Side-chain substitutions in a nanobody modelled against a Mesorhizobium DUF4241 protein

A binder at this site must cover acidic side chains, glycine-containing loops and hydrophobic groups together, compensating for the water it strips from each polar group. The target was a DUF4241 domain-containing protein from an unclassified Mesorhizobium, and the binder was a nanobody, numbered sequentially along its chain. All structures and binding effects described here were predicted by computation, not measured.

Target sequence: MSVCLNWAKGGYQRNRLIKEIDMGRLYLPTGRLVCCDPFSVGEAGPLDLELTPGHYVVRLVQAPMDIWGERVALAAVIFNEDEPDSATPAQRQNMPDKAGIHVESGLACFTDEDTRRLFANRLTAFQHEREDTSYYEAVLEKEFAASASPDGLQTGNRNMHFPVRGDQRNIAMFASGLGDGIYQAEWLMAGTSPCRLVVDFGVLK

Starting nanobody: QVQLVESGGALVQPGGSLRLSCAASGFTLSKASLRWYRQAPGKEREWVAGMSGFDGFPSYEDSVKGRFTISRDDARNTVYLQMNSLKPEDTAVYYCNVFKGVHYWGQGTQVTVSS

Structure prediction before any mutation:
């Protein structure tokens, strides 16, 4: 049983050290879900199952890691309350030879394919204008700091409306548990229908 | 002008240790995403280790986990790769990569593990 499926079936709920965080809802106007590093959105594309357009809950699972504190172990988009009976690897439609979610900034995100395109254009424009800094350092870090909890934990966890505040479109960003690397995402299936998408960041066994 | 200069590559025996350095000039490494890649003869360049810019969390390719350690010294504007328990398959040119708006690459430093 994969870590993602085990979590969804209640396998970790007795672990007092994990906690679940509700990040609010993700708007999928096209139903084409993207999971990627937010600084690689230009090279990303939608996953291989299409959802009904709508709003879906985003949930994180955190677990402690010694000197590194609370780390995001799982990130999920919840499509309904069905109990999954299996897990299937999630693959990118437009990149058949690439496996997994490539993280090179220590961050991952969920967004819709249309929102991905808008964000990719913003990053391209920024990179052309500013070679002395990163978009995270110049823009996102300040926004995350403005919304950080009093203890300052998880400054990279933010459900950001884009392109402007108040827009329904959004990008749910979060730390990638073990930092940079290649991580696997799975569709959790109730019969033939997906009920969740879950990314395993390698923190839980 | 922005420069990355790797140093510390050498010939070492199997089981030995080596520390690579990548000194940056022309910009500050703070908050930049830091990476080490390597390229063996006849192979494609592969990612070895990274340190995320936003929280400094290190990550490693499976074959080097437990043997290699990435670190940074912001006061010296330098990133390091400590390589322990070296094996012949670690033989490669090692490249420093930094992302800060664009990708910057060093020239590489040769590591050879041979008896």
């Amino acid at each position: 049983m994969s870590v993602c499926l085990n979590w969804a079936k209640g396998g970790y709920q007795r672990n007092r050290l994990i906690k679940e965080i509700d990040m609010g809802r993700l708007y999928l106007p096209t139903g084409r879900l993207v999971c990627c590093d937010p600084f690689s959105v230009g090279e990303a594309g939608p996953l291989d199952l299409e959802l009904t357009p709508g709003h879906y809950v985003v949930r994180l699972v955190q677990a402690p890691m010694d000197i590194w504190g609370e780390r995001v172990a799982l990130a999920a988009v919840i499509f309904n309350e069905d109990e999954p009976d299996s897990a299937t690897p999630a693959q990118r439609q437009n990149m058949p030879d690439k496996a997994g979610i490539h993280v090179e900034s220590g961050l991952a995100c969920f967004t819709d394919e249309d929102t991905r395109r808008l964000f990719a254009n913003r990053l391209t424009a920024f990179q052309h204008e500013r070679e002395d800094t990163s978009y995270y350092e110049a823009v996102l870090e300040k926004e995350f700091a403005a919304s950080a909890s009093p203890d300052g934990l998880q400054t990279g966890n933010r459900n950001m409306h884009f392109p402007v505040r108040g827009d329904q479109r959004n990008i749910a960003m979060f730390a990638s548990g073990l930092g940079d690397g290649i991580y696997q995402a799975e569709w959790l299936m109730a019969g033939t229908s997906p009920c969740r998408l879950v990314v395993d960041f390698g923190v839980l066994k | 002008q922005v420069q990355l200069v790797e140093s510390g590559g050498a010939l070492v025996q199997p089981g030995g240790s080596l520390r690579l350095s990548c000194a940056a000039s022309g910009f500050t490494l703070s908050k930049a995403s830091l990476r080490w890649y390597r390229q063996a003869p006849g192979k494609e360049r592969e990612w070895v280790a990274g340190m995320s810019g936003f929280d400094g969390f290190p990550s490693y390719e499976d074959s080097v986990k437990g043997r290699f350690t990435i670190s940074r010294d912001d006061a010296r504007n330098t990133v390091y790769l400590q390589m322990n328990s070296l094996k012949p398959e670690d033989t490669a040119v090692y490249y420093c990569n930094v992302f800060k708006g664009v990708h910057y690459w060093g020239q590489g430093t040769q590591v050879t593990v041979s008896s």

Substitutions always refer to the nanobody. Each variant was built on and compared with the parent sequence, the best design up to that point.

Variant 1 combined S33T in CDR1 with F57S and P58I in CDR2, and was predicted to be very harmful. It could not be reliably placed on the target. F57 had rested against target M65, W68, R71, L178 and G179, with P58 also on W68, while S33 only grazed the surface. Losing the aromatic ring was a plausible cause, though not an isolated one.

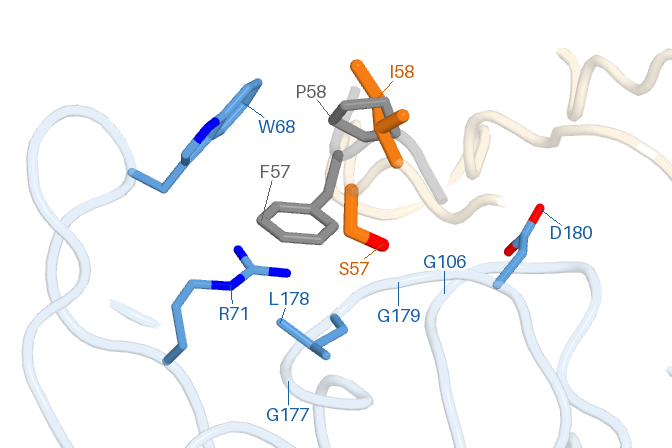
F57S and P58I near target W68, R71 and L178, with the variant laid onto the earlier pose (old side chains gray, new ones orange, target residues blue). The close-ups each come from a single predicted structure, whose polar contacts are dashed; only those that persist from model to model count as bonds in the text.

Variant 2, with K100N and V102K in CDR3, greatly outperformed its parent in silico. K100 had formed a salt bridge with target E137; N100 instead hydrogen-bonded to target Q127 and the backbone of T133 and Y135. K102 merely brushed target Q127, while nanobody F27 and T28 gained a hold on target D132. The short amide may have let the loops seat more closely. Both substitutions entered the parent sequence.

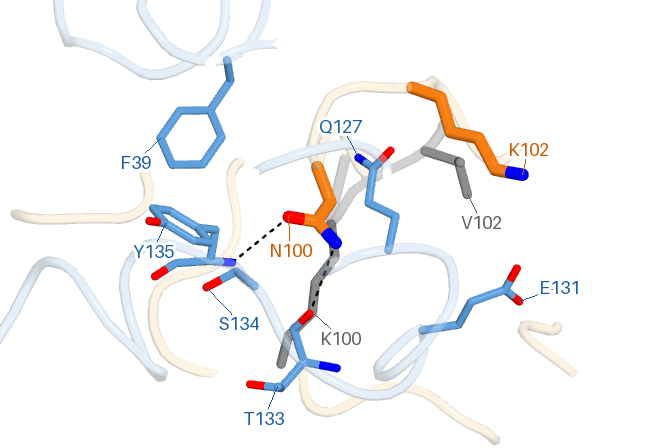
K100N and V102K near target Q127, T133 and Y135, with the old binder laid onto the new pose.

In variant 3, K31R (CDR1) and H103F (CDR3) were expected to hurt. Arginine kept the salt bridge to target E141 but lost lysine's packing against E137 and its backbone hydrogen bond to S134. Phenylalanine lay against target E104 but could not hydrogen-bond to it as histidine had.

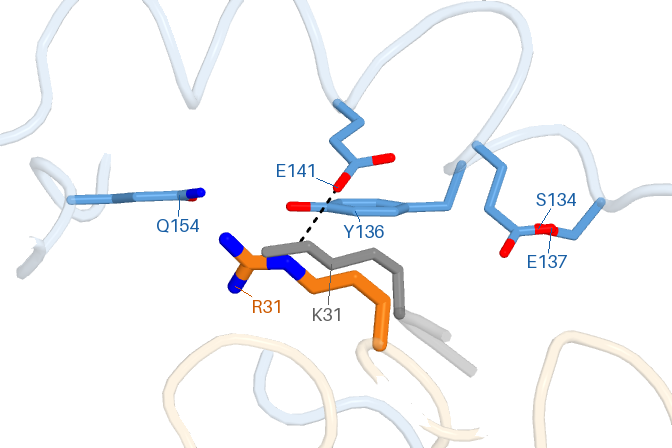
K31R with target S134, Y136, E137 and E141.

With S30N (CDR1) and S52I (CDR2), the modelled interface of variant 4 deteriorated sharply. N30 made no lasting contact, while I52 pressed against target G106 and G179, which serine had only skimmed. Nanobody F57 lost G179, and T28 lost its backbone bond to target D132, suggesting that the branched side chain propped the surfaces apart.

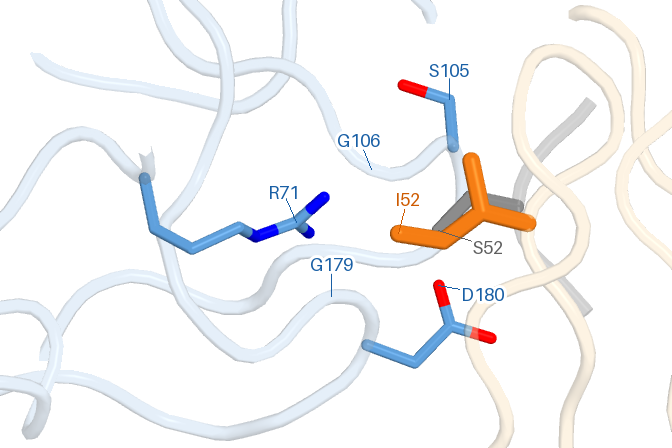
S52I with target G106, G179 and D180.

Variant 5 carried K31Y and P58L and was expected to be a stronger binder. Tyrosine lay along target Y136, E137 and E141 as lysine had, replacing the E141 salt bridge with a hydrogen bond, and leucine kept proline's contact with target W68. Either may have supplied a better-fitting nonpolar surface. Nanobody S33 and S52 gained hydrogen bonds to target D180, although these had also appeared in variant 3, and N100 loosened. This became the parent sequence.

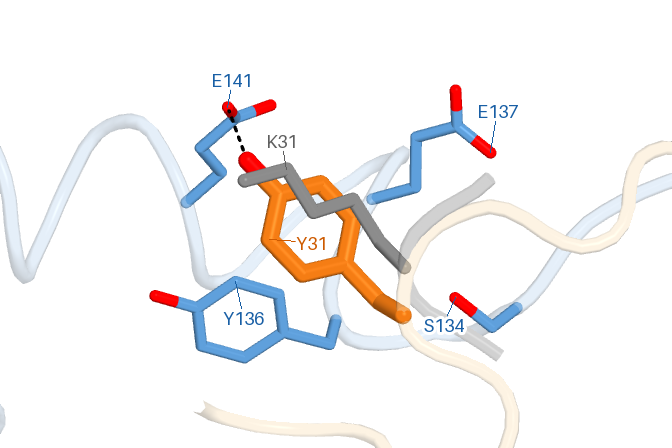
K31Y with target Y136, E137 and E141.

S30R and S52A, in variant 6, were predicted to be harmless but brought no gain. R30 added a salt bridge to target E141, whereas A52 gave up hydrogen bonds to target D180 and the G106 backbone, and nanobody R35 lost its salt bridge to target E104. These changes may have cancelled. The parent was retained.

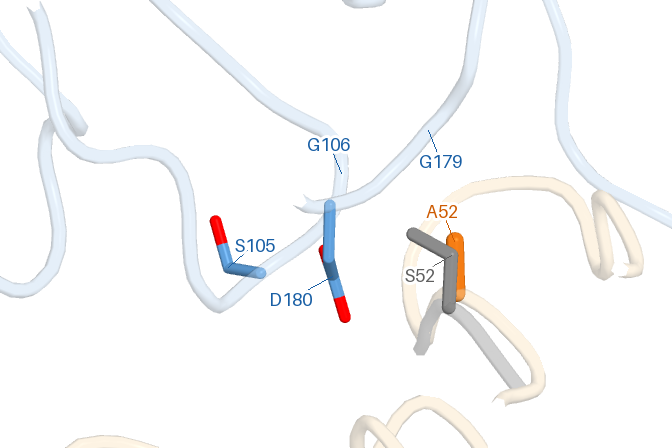
S52A with target G106 and D180.

Variant 7, with Y31K and F57S, was expected to be a much weaker binder. No dependable binding arrangement emerged. Since K31 had been compatible with binding in earlier models, suspicion again fell on removing F57 from the target patch around W68 and L178.

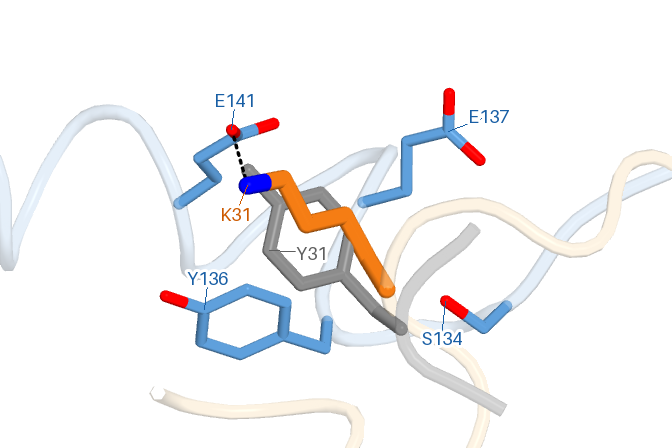
Y31K with target Y136, E137 and E141.

For variant 8, S30F and F54N (CDR2) left the modelled interface about as good as before. F30 leaned on target E137. N54 lost the ring's contacts with target F144, G156 and A175, but stayed against G106, L107 and Y136 and added hydrogen bonds to Y136 and the T155 backbone. Polar bonds may have compensated for lost packing. Neither substitution was kept.

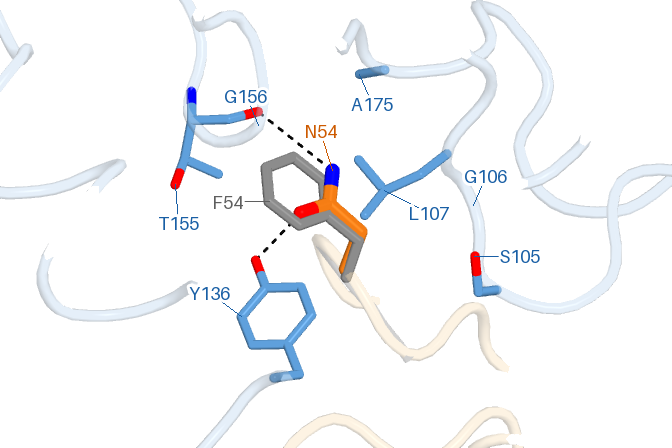
F54N with target L107, Y136, T155 and A175.

Variant 9 paired F57Y with N100F and underperformed in silico. Y57 kept target W68, L178 and G179 but lost M65 and R71, perhaps because its hydroxyl shifted the ring. F100 lay against target T133 and S134, which asparagine touched only lightly in this parent, but lacked a side chain able to hydrogen-bond.

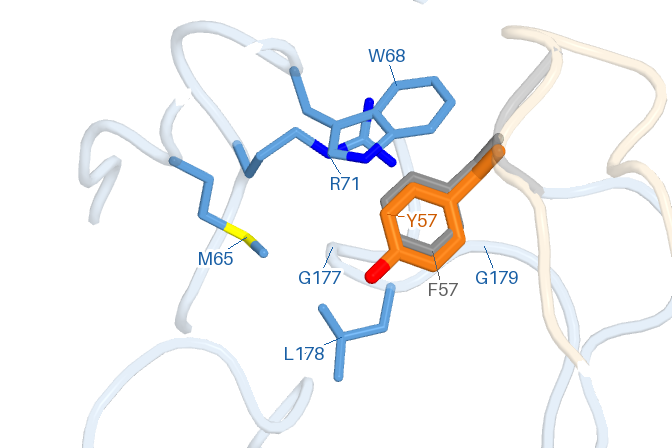
F57Y with target M65, W68, R71 and L178.

Y31K and N100K, which restored two starting lysines in variant 10, were predicted to be harmful. K100 regained its salt bridge to target E137, but K31 held only Y136 of tyrosine's partners, and nanobody F27 left target D132. Extra positive charge was apparently not enough, even beside these glutamates.

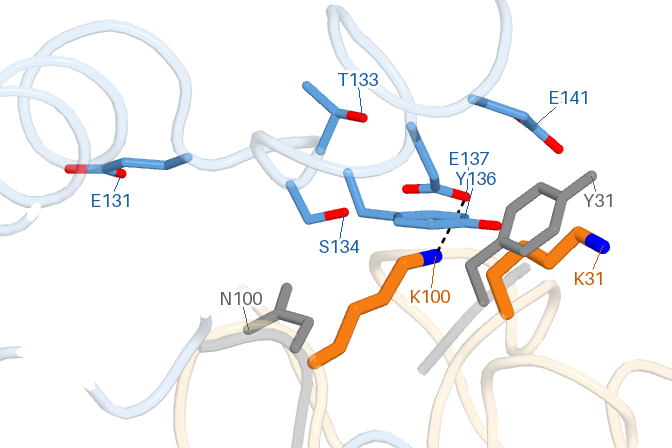
Y31K and N100K with target S134, Y136, E137 and E141.

Variant 11 introduced Y31L and G53Y (CDR2), which were expected to hurt. L31 retained target E137 but lost Y136 and the hydrogen bond to E141. Where glycine had scarcely reached target S105, Y53 met F39, S105 and Y136, yet this added packing did not rescue the pair.

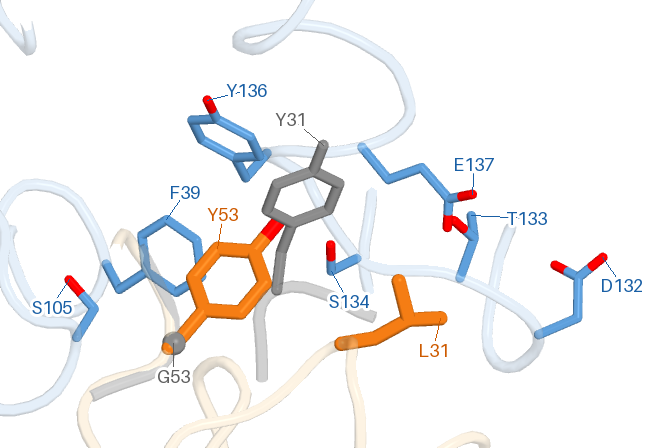
Y31L and G53Y with target F39, S105, Y136 and E137.

F27Q (CDR1), S30G and G53L made variant 12 underperform heavily in silico. Q27 lacked the ring's firm contact with target D132, and G30 made no persistent contact. L53 reached the same target residues as Y53 had, while nanobody F54 lost target G106. Bulk at position 53 may have crowded CDR2, but the causes could not be separated.

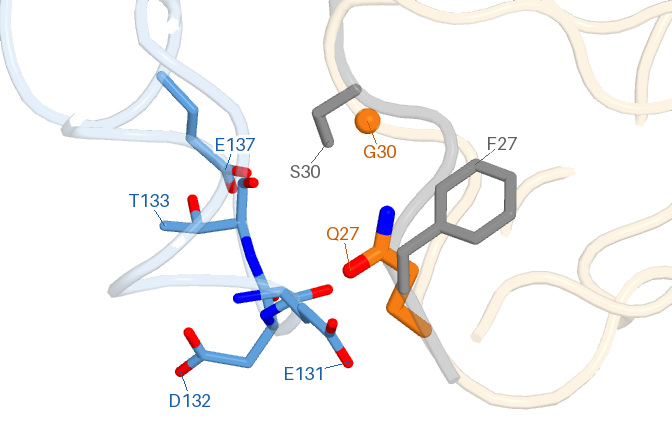
F27Q and S30G with target E131, D132 and E137.

Variant 13, bearing S52N and H103K, was expected to be a weaker binder. K103 turned a hydrogen bond to target E104 into a salt bridge. N52, however, lost serine's bonds to target G106 and D180, and nanobody S33 also released D180. The amide was probably too large for serine's place.

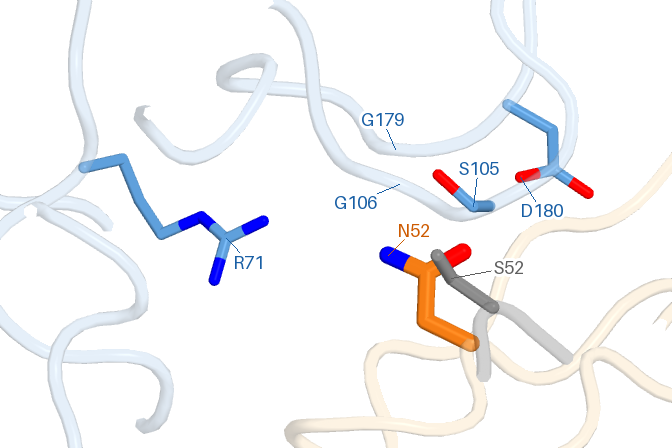
S52N with target G106, G179 and D180.

The modelled interface deteriorated markedly in variant 14, with S30D and G101P (CDR3). D30 put a negative charge beside target E137, a likely source of repulsion. P101 contacted target F39 and Q127 but lost glycine's backbone hydrogen bond to Q127; proline has no backbone NH and also restricts loop shape.

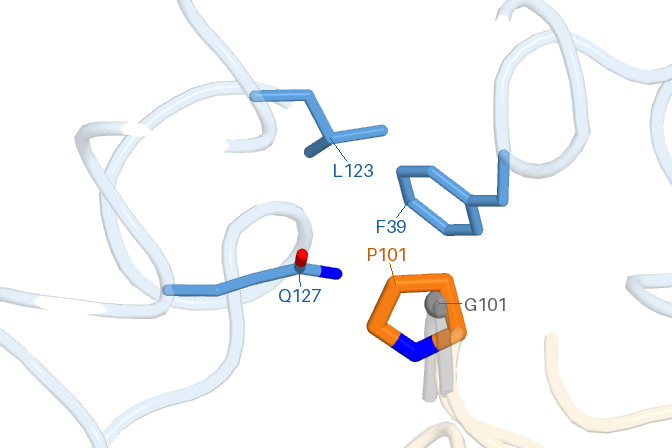
G101P with target F39, L123 and Q127.

Variant 15 combined A32L and L34S in CDR1 with F54V, and was predicted to be helpful. V54 kept target G106, L107 and Y136 and added T155, while giving up F144, G156, A175 and a backbone bond to S105. L32 just reached target S134, and position 34 stayed out of contact. Nanobody N100 recovered its hydrogen bonds to target Q127 and T133, so the loops may have reseated, but the contacts did not single out a cause. All three substitutions joined the parent sequence.

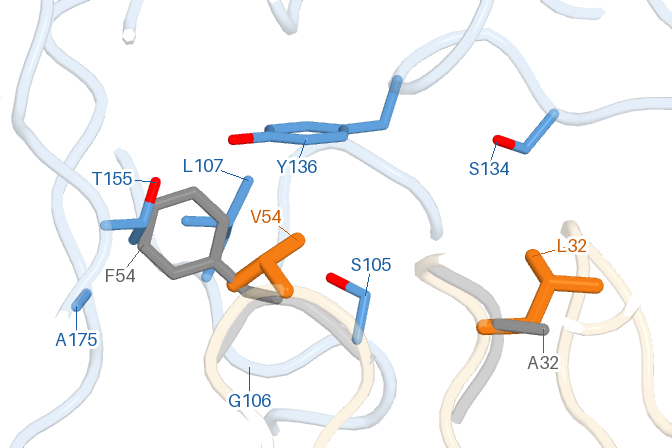
F54V and A32L with target L107, S134, Y136 and T155.

In variant 16, D55T (CDR2) and N100T were expected to hurt severely. T55 touched target G106 and A175 but forfeited aspartate's salt bridge to R71, and the shorter T100 lost the hydrogen bonds to target Q127 and T133. Polar anchors were thus removed from two loops at once.

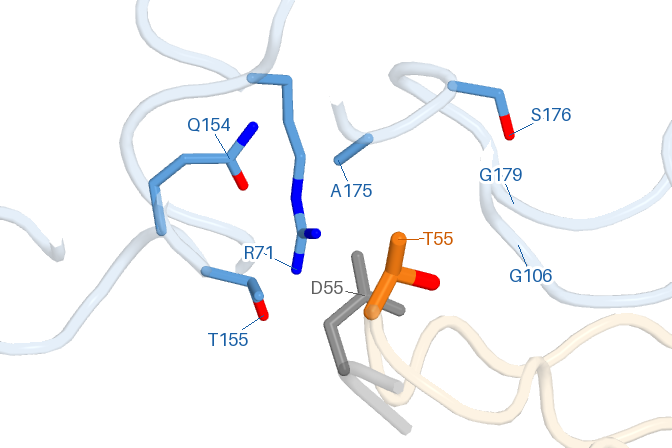
D55T with target R71, G106 and A175.

Variant 17, with L58I and N100K, underperformed its parent in silico. I58, branching closer to the backbone than leucine, lost target W68. K100 reached toward target Y136 and the S105 backbone, abandoning asparagine's bonds to Q127 and T133.

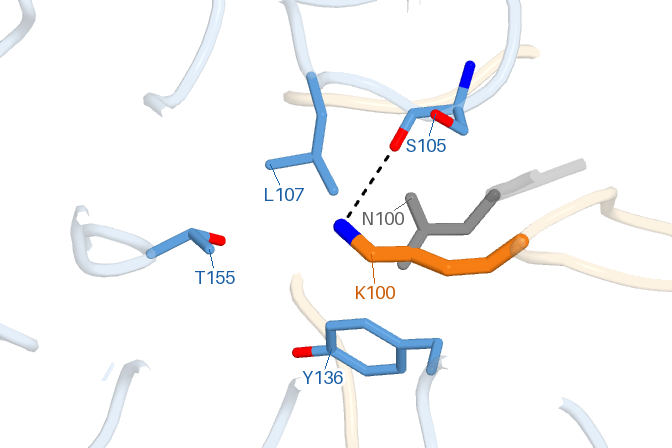
N100K with target S105 and Y136, with the old binder laid onto the new pose.

The best design overall was variant 15, carrying K31Y, A32L, L34S, F54V, P58L, K100N and V102K. Its interface was confidently modelled, and it was predicted to be a much stronger binder than the starting nanobody.

Final nanobody: QVQLVESGGALVQPGGSLRLSCAASGFTLSYLSSRWYRQAPGKEREWVAGMSGVDGFLSYEDSVKGRFTISRDDARNTVYLQMNSLKPEDTAVYYCNVFNGKHYWGQGTQVTVSS

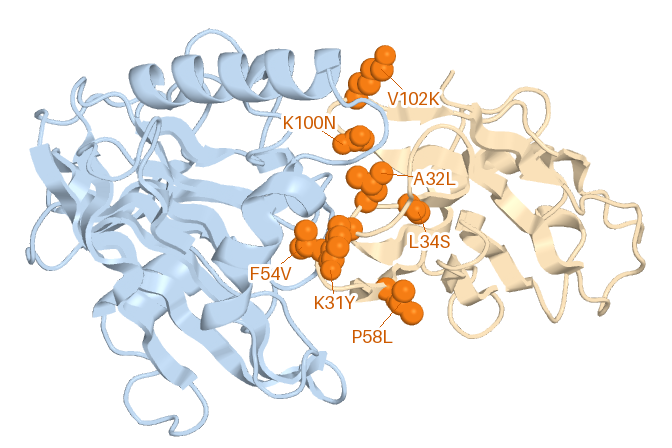
The final complex, with the target pale blue, the binder pale orange and side chains that differ from the start as orange spheres.

Because substitutions were always made in groups, preferences at single positions remained inferences. The predictions favored nanobody F57 against the target patch of M65, W68, R71, L178 and G179, flanked by L58 on W68 and an acidic D55 paired with R71. They favored aromatic rings at 27, against target D132, and at 31, where tyrosine spanned Y136, E137 and E141. Short polar side chains suited the polar stretches: serines at 33 and 52 for target D180, and asparagine at 100 for Q127 and the T133 backbone, with histidine at 103 bonding to E104. Position 54 accepted phenylalanine, asparagine or valine against target L107 and Y136. The predictions disfavored serine at 57, side chains larger than serine at 52, bulk in place of G53, proline at 101, an acid at 30, and a return to lysine at 31 or 100 despite the nearby glutamates.